Sequence edits in a minibinder against an actinomycete tautomerase

The target was a tautomerase enzyme from Actinomycetes: MPMLDVYIPDGALQPDAEAALLNRITEILIRNEGFDPADPVTRSVSWLWLHRPAGVYVGGEPADAPRYKVVPSVPEGQLDEHKRARVVAEVTEAILDAEGGAWPRDAGRIWVFPTEIPEGHWGGRGRITPLTAILARLTGDDTERARTLARERIAATRAEHARLP

The starting minibinder was: SDDDDDARFAARLRYVAAQLRRLQEEFRNGGGSSSSSPYSREQLADHAKAIMRLLRDIRAASGNLSDDEEEILRRLERAARYLYREFARS

Backbone model:
């Protein structure tokens, strides 16, 4: 259930390539969270805000080529270290593909910041939405099975973070 | 190939034209002098100068420009230079 902020300068991409890119980024995040990218319920709660930066500065100077930022927000437990690396790589490749060779193929013009929202901090429809509720809704699992999976994923993420130097 | 070069020129020109339109809008809205503007006149002048450099690089990378392409490029170059001068004034 990804919530995405995508920053694309005006005119960086052809409109058709941009529309395809936004769909491709959405599907990358859905799949890496372990959901079905074709599922209509999952897609209905996978949102993307497209931002047109008024200006981009590199080292204090105006950019001389299109520069992009993608900030996926996912619930705690939904992306492990390997999934985060895959999201960064796949989103980067998707943007470069969308440029269609207009610019040198340089990943150095792209930032991707996979962002984790702590359990208890995900607000939707005017209330805190626990990971159990998200999993029950999007996998069709009963509440007990969804709770077990949520606990396992959150515990794994916290163990991963505790091992970082 | 000539087809790849034409597509690349058009794509880069689309980007530059979009960036220039944003500066023209800032200028029309009082550019750097308005309390609602997020940018100083110095920052806007820097953007106009960056567009001028980019247009120079696009021209240098292009082989044989059609008359229409040349006219479009000259029009953009003149607009960027005008905005630079206006934003650079105290």
């Amino acid at each position: 259930m990804p919530m995405l902020d995508v920053y694309i300068p005006d005119g960086a991409l052809q409109p058709d390539a941009e529309a395809a890119l936004l769909n491709r980024i959405t599907e990358i995040l859905i799949r890496n969270e372990g959901f079905d990218p074709a599922d209509p319920v999952t897609r209905s709660v996978s949102w993307l805000w497209l931002h047109r930066p008024a200006g981009v500065y590199v080292g204090g100077e105006p950019a001389d080529a299109p520069r992009y930022k993608v900030v996926p927000s996912v619930p705690e437990g939904q992306l492990d270290e390997h999934k985060r690396a895959r999201v960064v790589a796949e989103v980067t490749e998707a943007i470069l593909d969308a440029e269609g060779g207009a610019w040198p193929r340089d990943a150095g013009r792209i930032w991707v910041f996979p962002t984790e929202i702590p359990e208890g901090h995900w607000g939707g429809r005017g209330r805190i939405t626990p990971l159990t509720a998200i999993l029950a809704r999007l996998t069709g699992d009963d509440t007990e099975r969804a709770r077990t999976l949520a606990r396992e994923r959150i515990a794994a993420t916290r163990a991963e973070h505790a091992r970082l130097p | 190939s000539d087809d790849d070069d034409d597509a690349r020129f058009a794509a880069r020109l689309r980007y530059v034209a979009a960036q220039l339109r944003r500066l023209q809008e800032e200028f029309r809205n009082g550019g750097g002098s308005s309390s609602s503007s997020p940018y100083s006149r110095e920052q806007l002048a820097d953007h106009a100068k960056a567009i001028m450099r980019l247009l120079r690089d696009i021209r240098a990378a292009s082989g044989n420009l059609s008359d229409d392409e040349e006219e479009i490029l000259r029009r953009l170059e003149r607009a960027a230079r005008y905005l630079y001068r206006e934003f650079a004034r105290s």

All structures and effects of sequence changes described here were inferred from computational predictions, not measured.

The first mutant combined R8F and A11L in the binder's first helix. R8 had hydrogen-bonded to the backbone of target G101 and rested against A102, while A11 only grazed the target. The predicted association was weaker than in the starting design, which remained the reference. No reliable pose emerged, and the two hydrophobic replacements could not be judged separately.

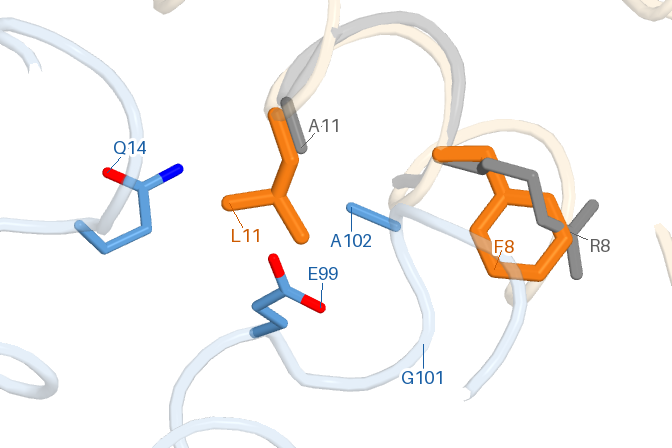
R8F and A11L near target Q14, E99, G101 and A102, with old side chains gray, new ones orange and target residues blue. These views use one predicted model apiece and draw its polar contacts as dashes; only those that persist from model to model count as bonds in the text.

Y15H and R22K came next. Binder Y15 had nestled among target G11, A12, A65, P66 and W103, and R22 had formed a salt bridge with D10 and a hydrogen bond to the R52 backbone. The binder was predicted to hold the target far less firmly, and could not be placed with confidence. Since lysine keeps the positive charge, the smaller, more polar ring at position 15 was the likelier cause.

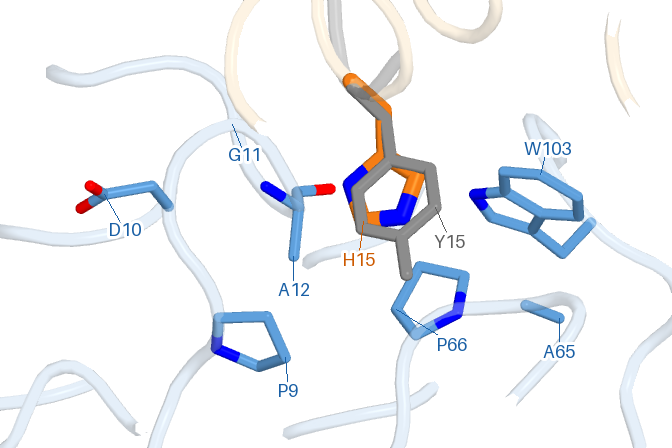
Y15H laid onto the reference pose, near target G11, A12, P66 and W103.

Y15R and R22M replaced the same ring and salt-bridging arginine. Engagement with the target was expected to be severely impaired, and again no dependable pose was found. Plausibly, a flexible charged chain suited the largely nonpolar patch around target P66 and W103 poorly, while methionine offered no charge to D10.

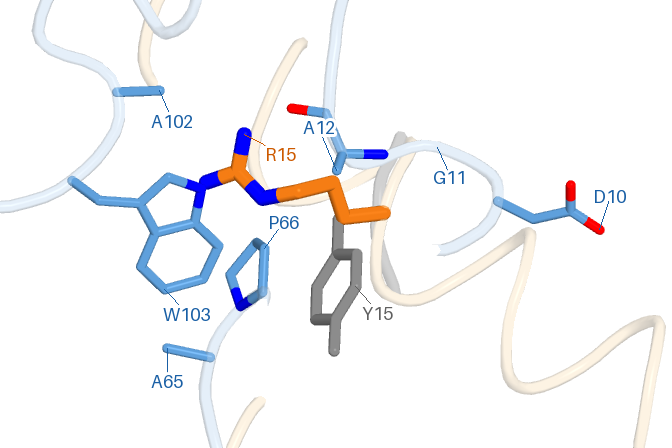
Y15R superimposed on the reference pose, beside target A65, P66 and W103.

The following mutant carried Y39F in a binder loop and H47Q in the second helix. Y39 had lain against target A54 and hydrogen-bonded to the G55 backbone; H47 had hydrogen-bonded to Y57 and contacted both Y57 and P62. Predicted binding was stronger, and this mutant became the reference. F39 retained the A54 contact, and Q47 kept the Y57 hydrogen bond and P62 contact. The tyrosine hydroxyl thus seemed dispensable, although the contacts did not explain the gain.

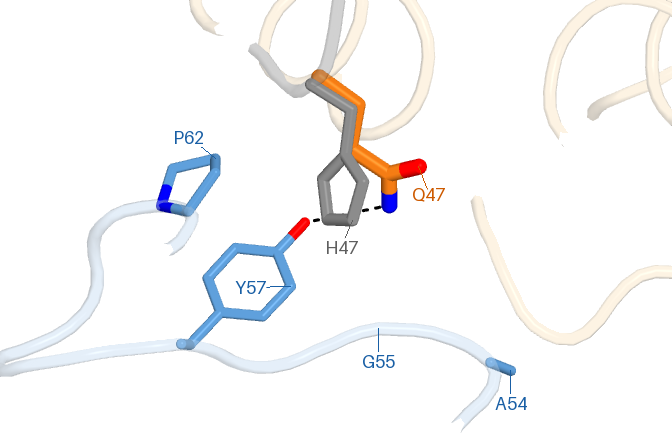
H47Q with target A54, G55, Y57 and P62.

R14Y and R22K were then made in the first helix. In the new reference, binder R14 hydrogen-bonded to the backbone of target G11 and touched Q14, while R22 only leaned on A54. The modelled binder held the target more firmly, and both edits were carried forward. Y14 spread across target G11, Q14 and P15, and K22 formed a salt bridge with D10 and hydrogen bonds to the P53 and A54 backbone. A broad ring against proline and a well-placed amine could each have helped.

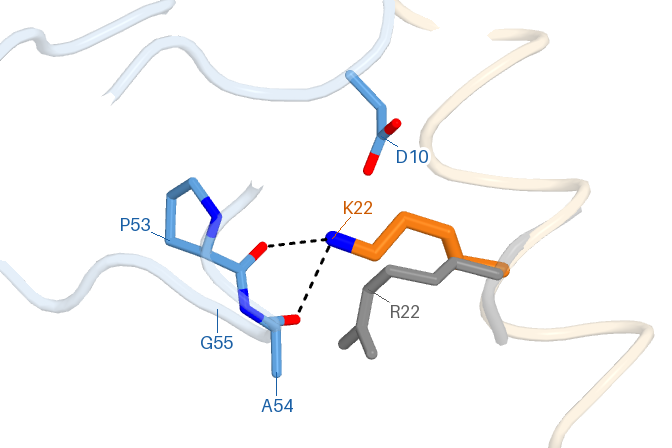
R22K among target D10, P53, A54 and G55.

R8V and A18F altered the arginine beside target G101 and A102 and the alanine resting on D10. Predicted engagement was impaired relative to the reference. V8 touched only A102, whereas F18 reached both D10 and G11. The added contact brought no net benefit, perhaps because a bulky ring fitted poorly so close to an acidic loop.

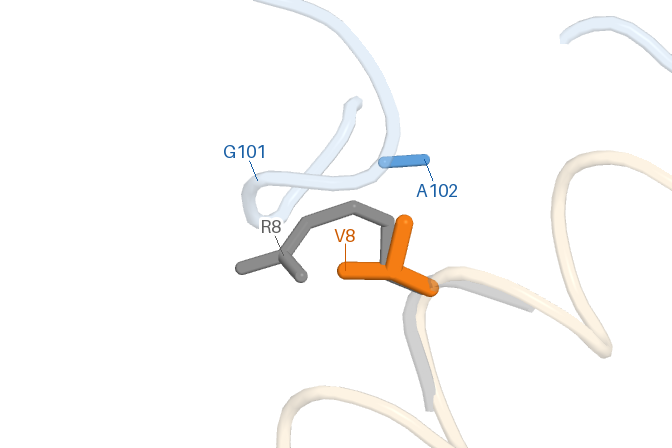
R8V beside target G101 and A102.

Another mutant combined R12L, K22V, F39L and L54Y. Binder R12 had hydrogen-bonded to the backbone of target A102 and, like L54, contacted W103; K22 had paired with D10, and F39 had covered A54. The computed association was much weaker than the reference's, with no trustworthy pose. Leucine and valine cannot reproduce the polar bonds of R12 and K22, a likely cost, though no edit was isolated.

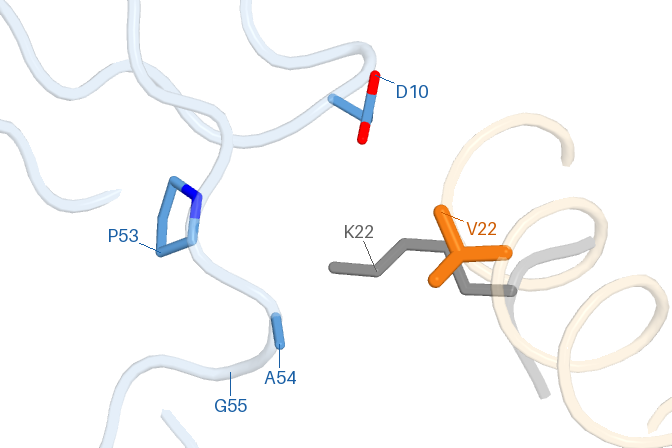
K22V near target D10, P53, A54 and G55.

R8Q, R12K, Y14F and A50L were tried together. The two arginines had bonded to the backbone of target G101 and A102, respectively, Y14 had spanned G11, Q14 and P15, and A50 had touched P62. The binder's predicted hold was less firm. Q8 preserved the arginine's contacts and L50 additionally reached target D64, but K12 lost the hydrogen bond, F14 kept only G11, and binder L54 left W103. These losses may have outweighed the additions.

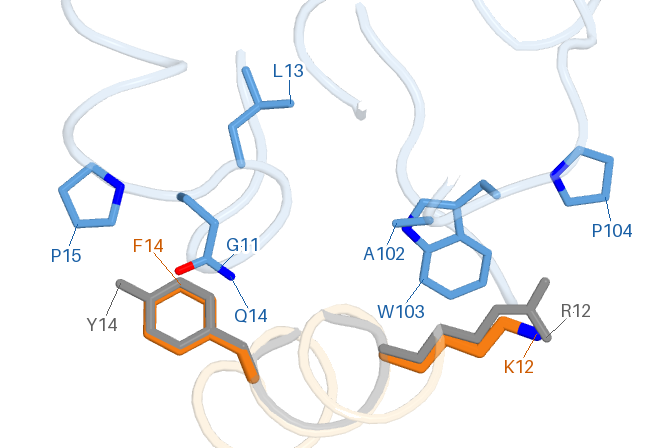
Y14F and R12K, with target G11, Q14, P15, A102 and W103.

Y14F and Y15W changed the binder's adjacent tyrosines, one lying on target G11, Q14 and P15, the other on G11, A65, P66 and W103. Engagement was predicted to be greatly impaired. W15 added contacts with target P9, D10 and A12, yet F14 again touched only G11, K22 lost its salt bridge, and L54 lost W103. The larger indole may have shifted the binder at its neighbours' expense.

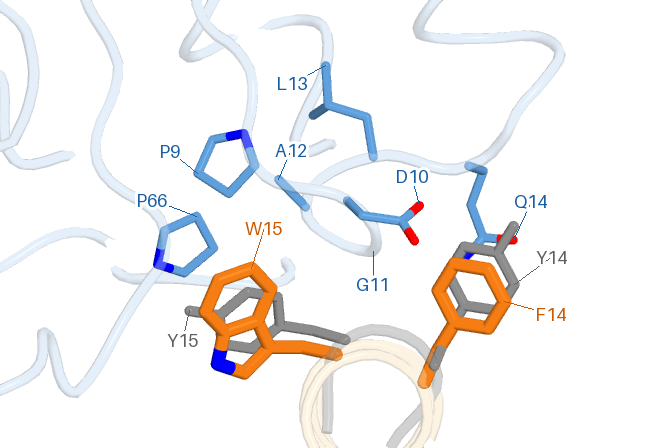
Y15W and Y14F along the target stretch from P9 to Q14, with P66.

A11G, R12E, Y14V and Q19L all fell in the first helix. Binder A11 had made only glancing contact, R12 and Q19 had bonded to the backbone of target A102 and D10, respectively, and Y14 had covered Q14 and P15. Predicted binding was far weaker, and the pose was uncertain. Removing both hydrogen-bonding side chains along with an aromatic ring probably left too little to position the helix.

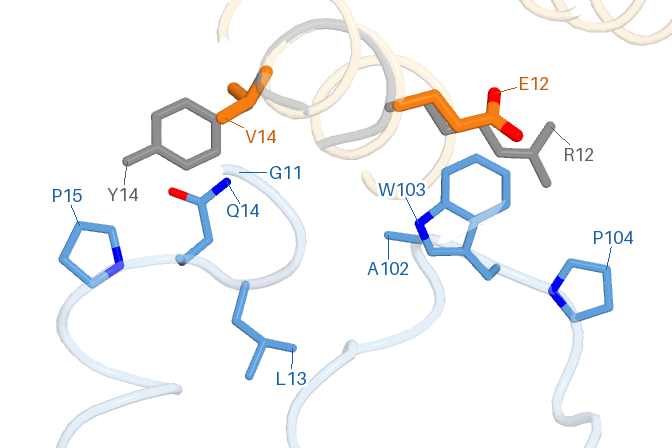
R12E and Y14V near target Q14, P15, A102 and W103.

A11E, R12L, Y15A and K22F replaced the marginal alanine, both first-helix residues touching target W103, and the lysine paired with D10. The binder was expected to hold the target much less firmly, and no convincing arrangement was obtained. Alanine could hardly fill the space left by Y15, nor phenylalanine supply a charge, but the individual costs were unresolved.

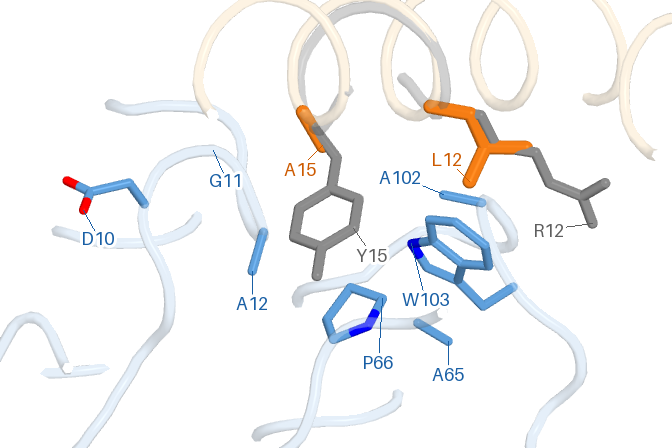
Y15A and R12L laid onto the reference pose, near target P66, A102 and W103.

Y14S and F39L removed the binder's rings on target P15 and A54, respectively. Modelled engagement fell sharply. L39 still contacted A54, joined by binder P38, but S14 merely brushed G11 and Q14, and Q47 lost target P62. Serine was presumably too short to cover the surface that tyrosine had, although F39L may have contributed.

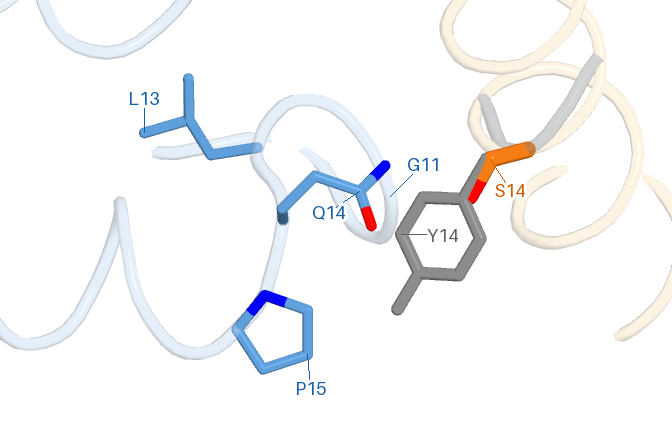
Y14S beside target G11, L13, Q14 and P15.

A18H and Q19K changed the binder residues that met target D10, through packing and a backbone hydrogen bond, respectively. The predicted association was far weaker than in the reference. H18 touched D10 and G11, but K19 found no stable partner despite the nearby acid, and K22 lost its bonds to D10 and P53. Crowding at position 18 or loss of the glutamine amide may have disturbed this polar cluster.

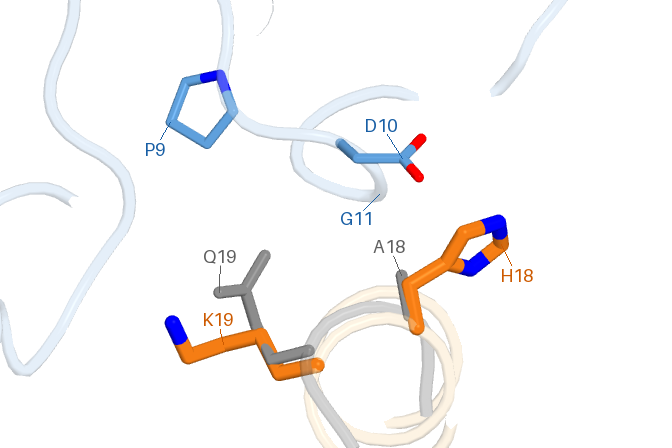
A18H and Q19K facing target P9, D10 and G11.

R8Q, A11G, P38L and R41P formed the next mutant. Binder R8 had bonded to target G101 and touched A102, A11 and the loop residue P38 had only skimmed the target, and R41 in the second helix had no consistent contact. The binder was predicted to hold the target more firmly, and this mutant became the reference. Its Q8, G11 and L38 made only faint contacts and P41 no lasting one, so the contacts left the gain unexplained. The hydrogen bond from position 8 appeared not to be essential.

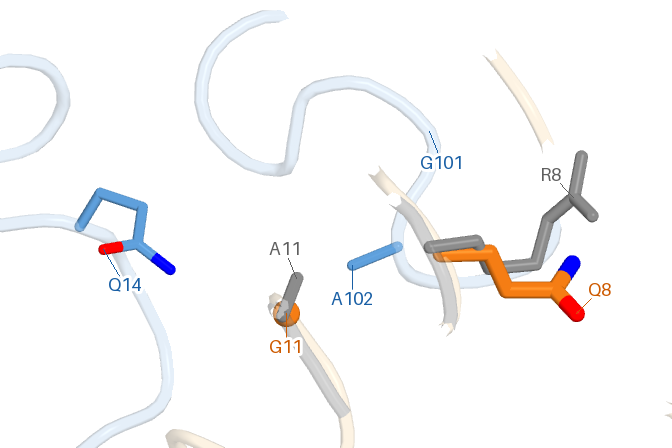
R8Q and A11G near target Q14, G101 and A102.

A18N and Q19L again replaced the alanine against target D10 and the glutamine bonded to its backbone. Predicted engagement was impaired. N18 touched D10 and G11, L19 made no persistent contact, and K22 no longer packed against D10. In the second helix, Q47 lost target P62 and L54 moved from W103 to D64, while A50 gained P62. Disturbing the D10 site may have shifted the whole binder.

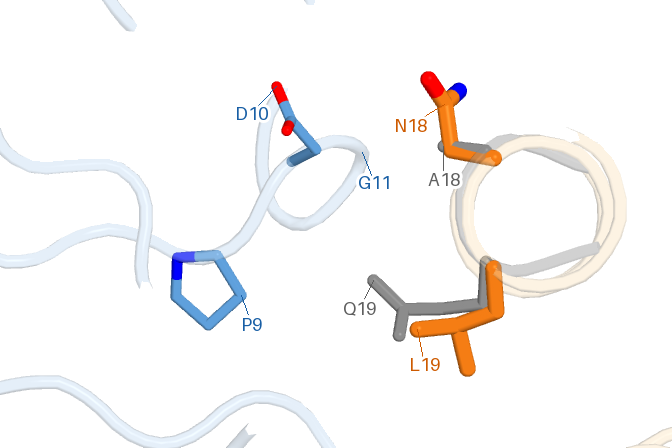
A18N and Q19L beside target P9, D10 and G11.

The best design overall therefore carried R8Q, A11G, R14Y, R22K, P38L, Y39F, R41P and H47Q. It had a confidently modelled interface and was predicted to bind far better than the starting design.

Its sequence was: SDDDDDAQFAGRLYYVAAQLRKLQEEFRNGGGSSSSSLFSPEQLADQAKAIMRLLRDIRAASGNLSDDEEEILRRLERAARYLYREFARS

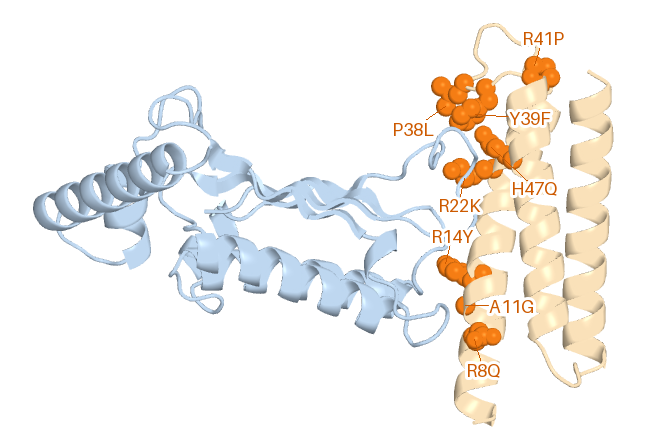
The final complex, with the target pale blue, the binder pale orange and side chains differing from the start as orange spheres.

The predictions favored a binder whose first helix carried most of the interface with the target's loops. They favored tyrosine at binder position 14, over target G11, Q14 and P15, and at position 15, against G11, A65, P66 and W103. Around target D10, the preferred arrangement was a small A18, a backbone-bonding Q19 and a positively charged K22 that also reached the P53 and A54 backbone. Binder R12 bonded to the A102 backbone and shared W103 with the hydrophobic L54. Support came from binder F39 on target A54, D46 on P62, and the amide of Q47 on Y57 and P62.

Because edits always came in groups, these preferences remained inferences. The predictions argued against replacing either tyrosine or R12, enlarging A18, losing the Q19 amide, or placing a hydrophobic residue at position 22. Additional contacts were not favored when they came at the expense of those around target D10 and W103.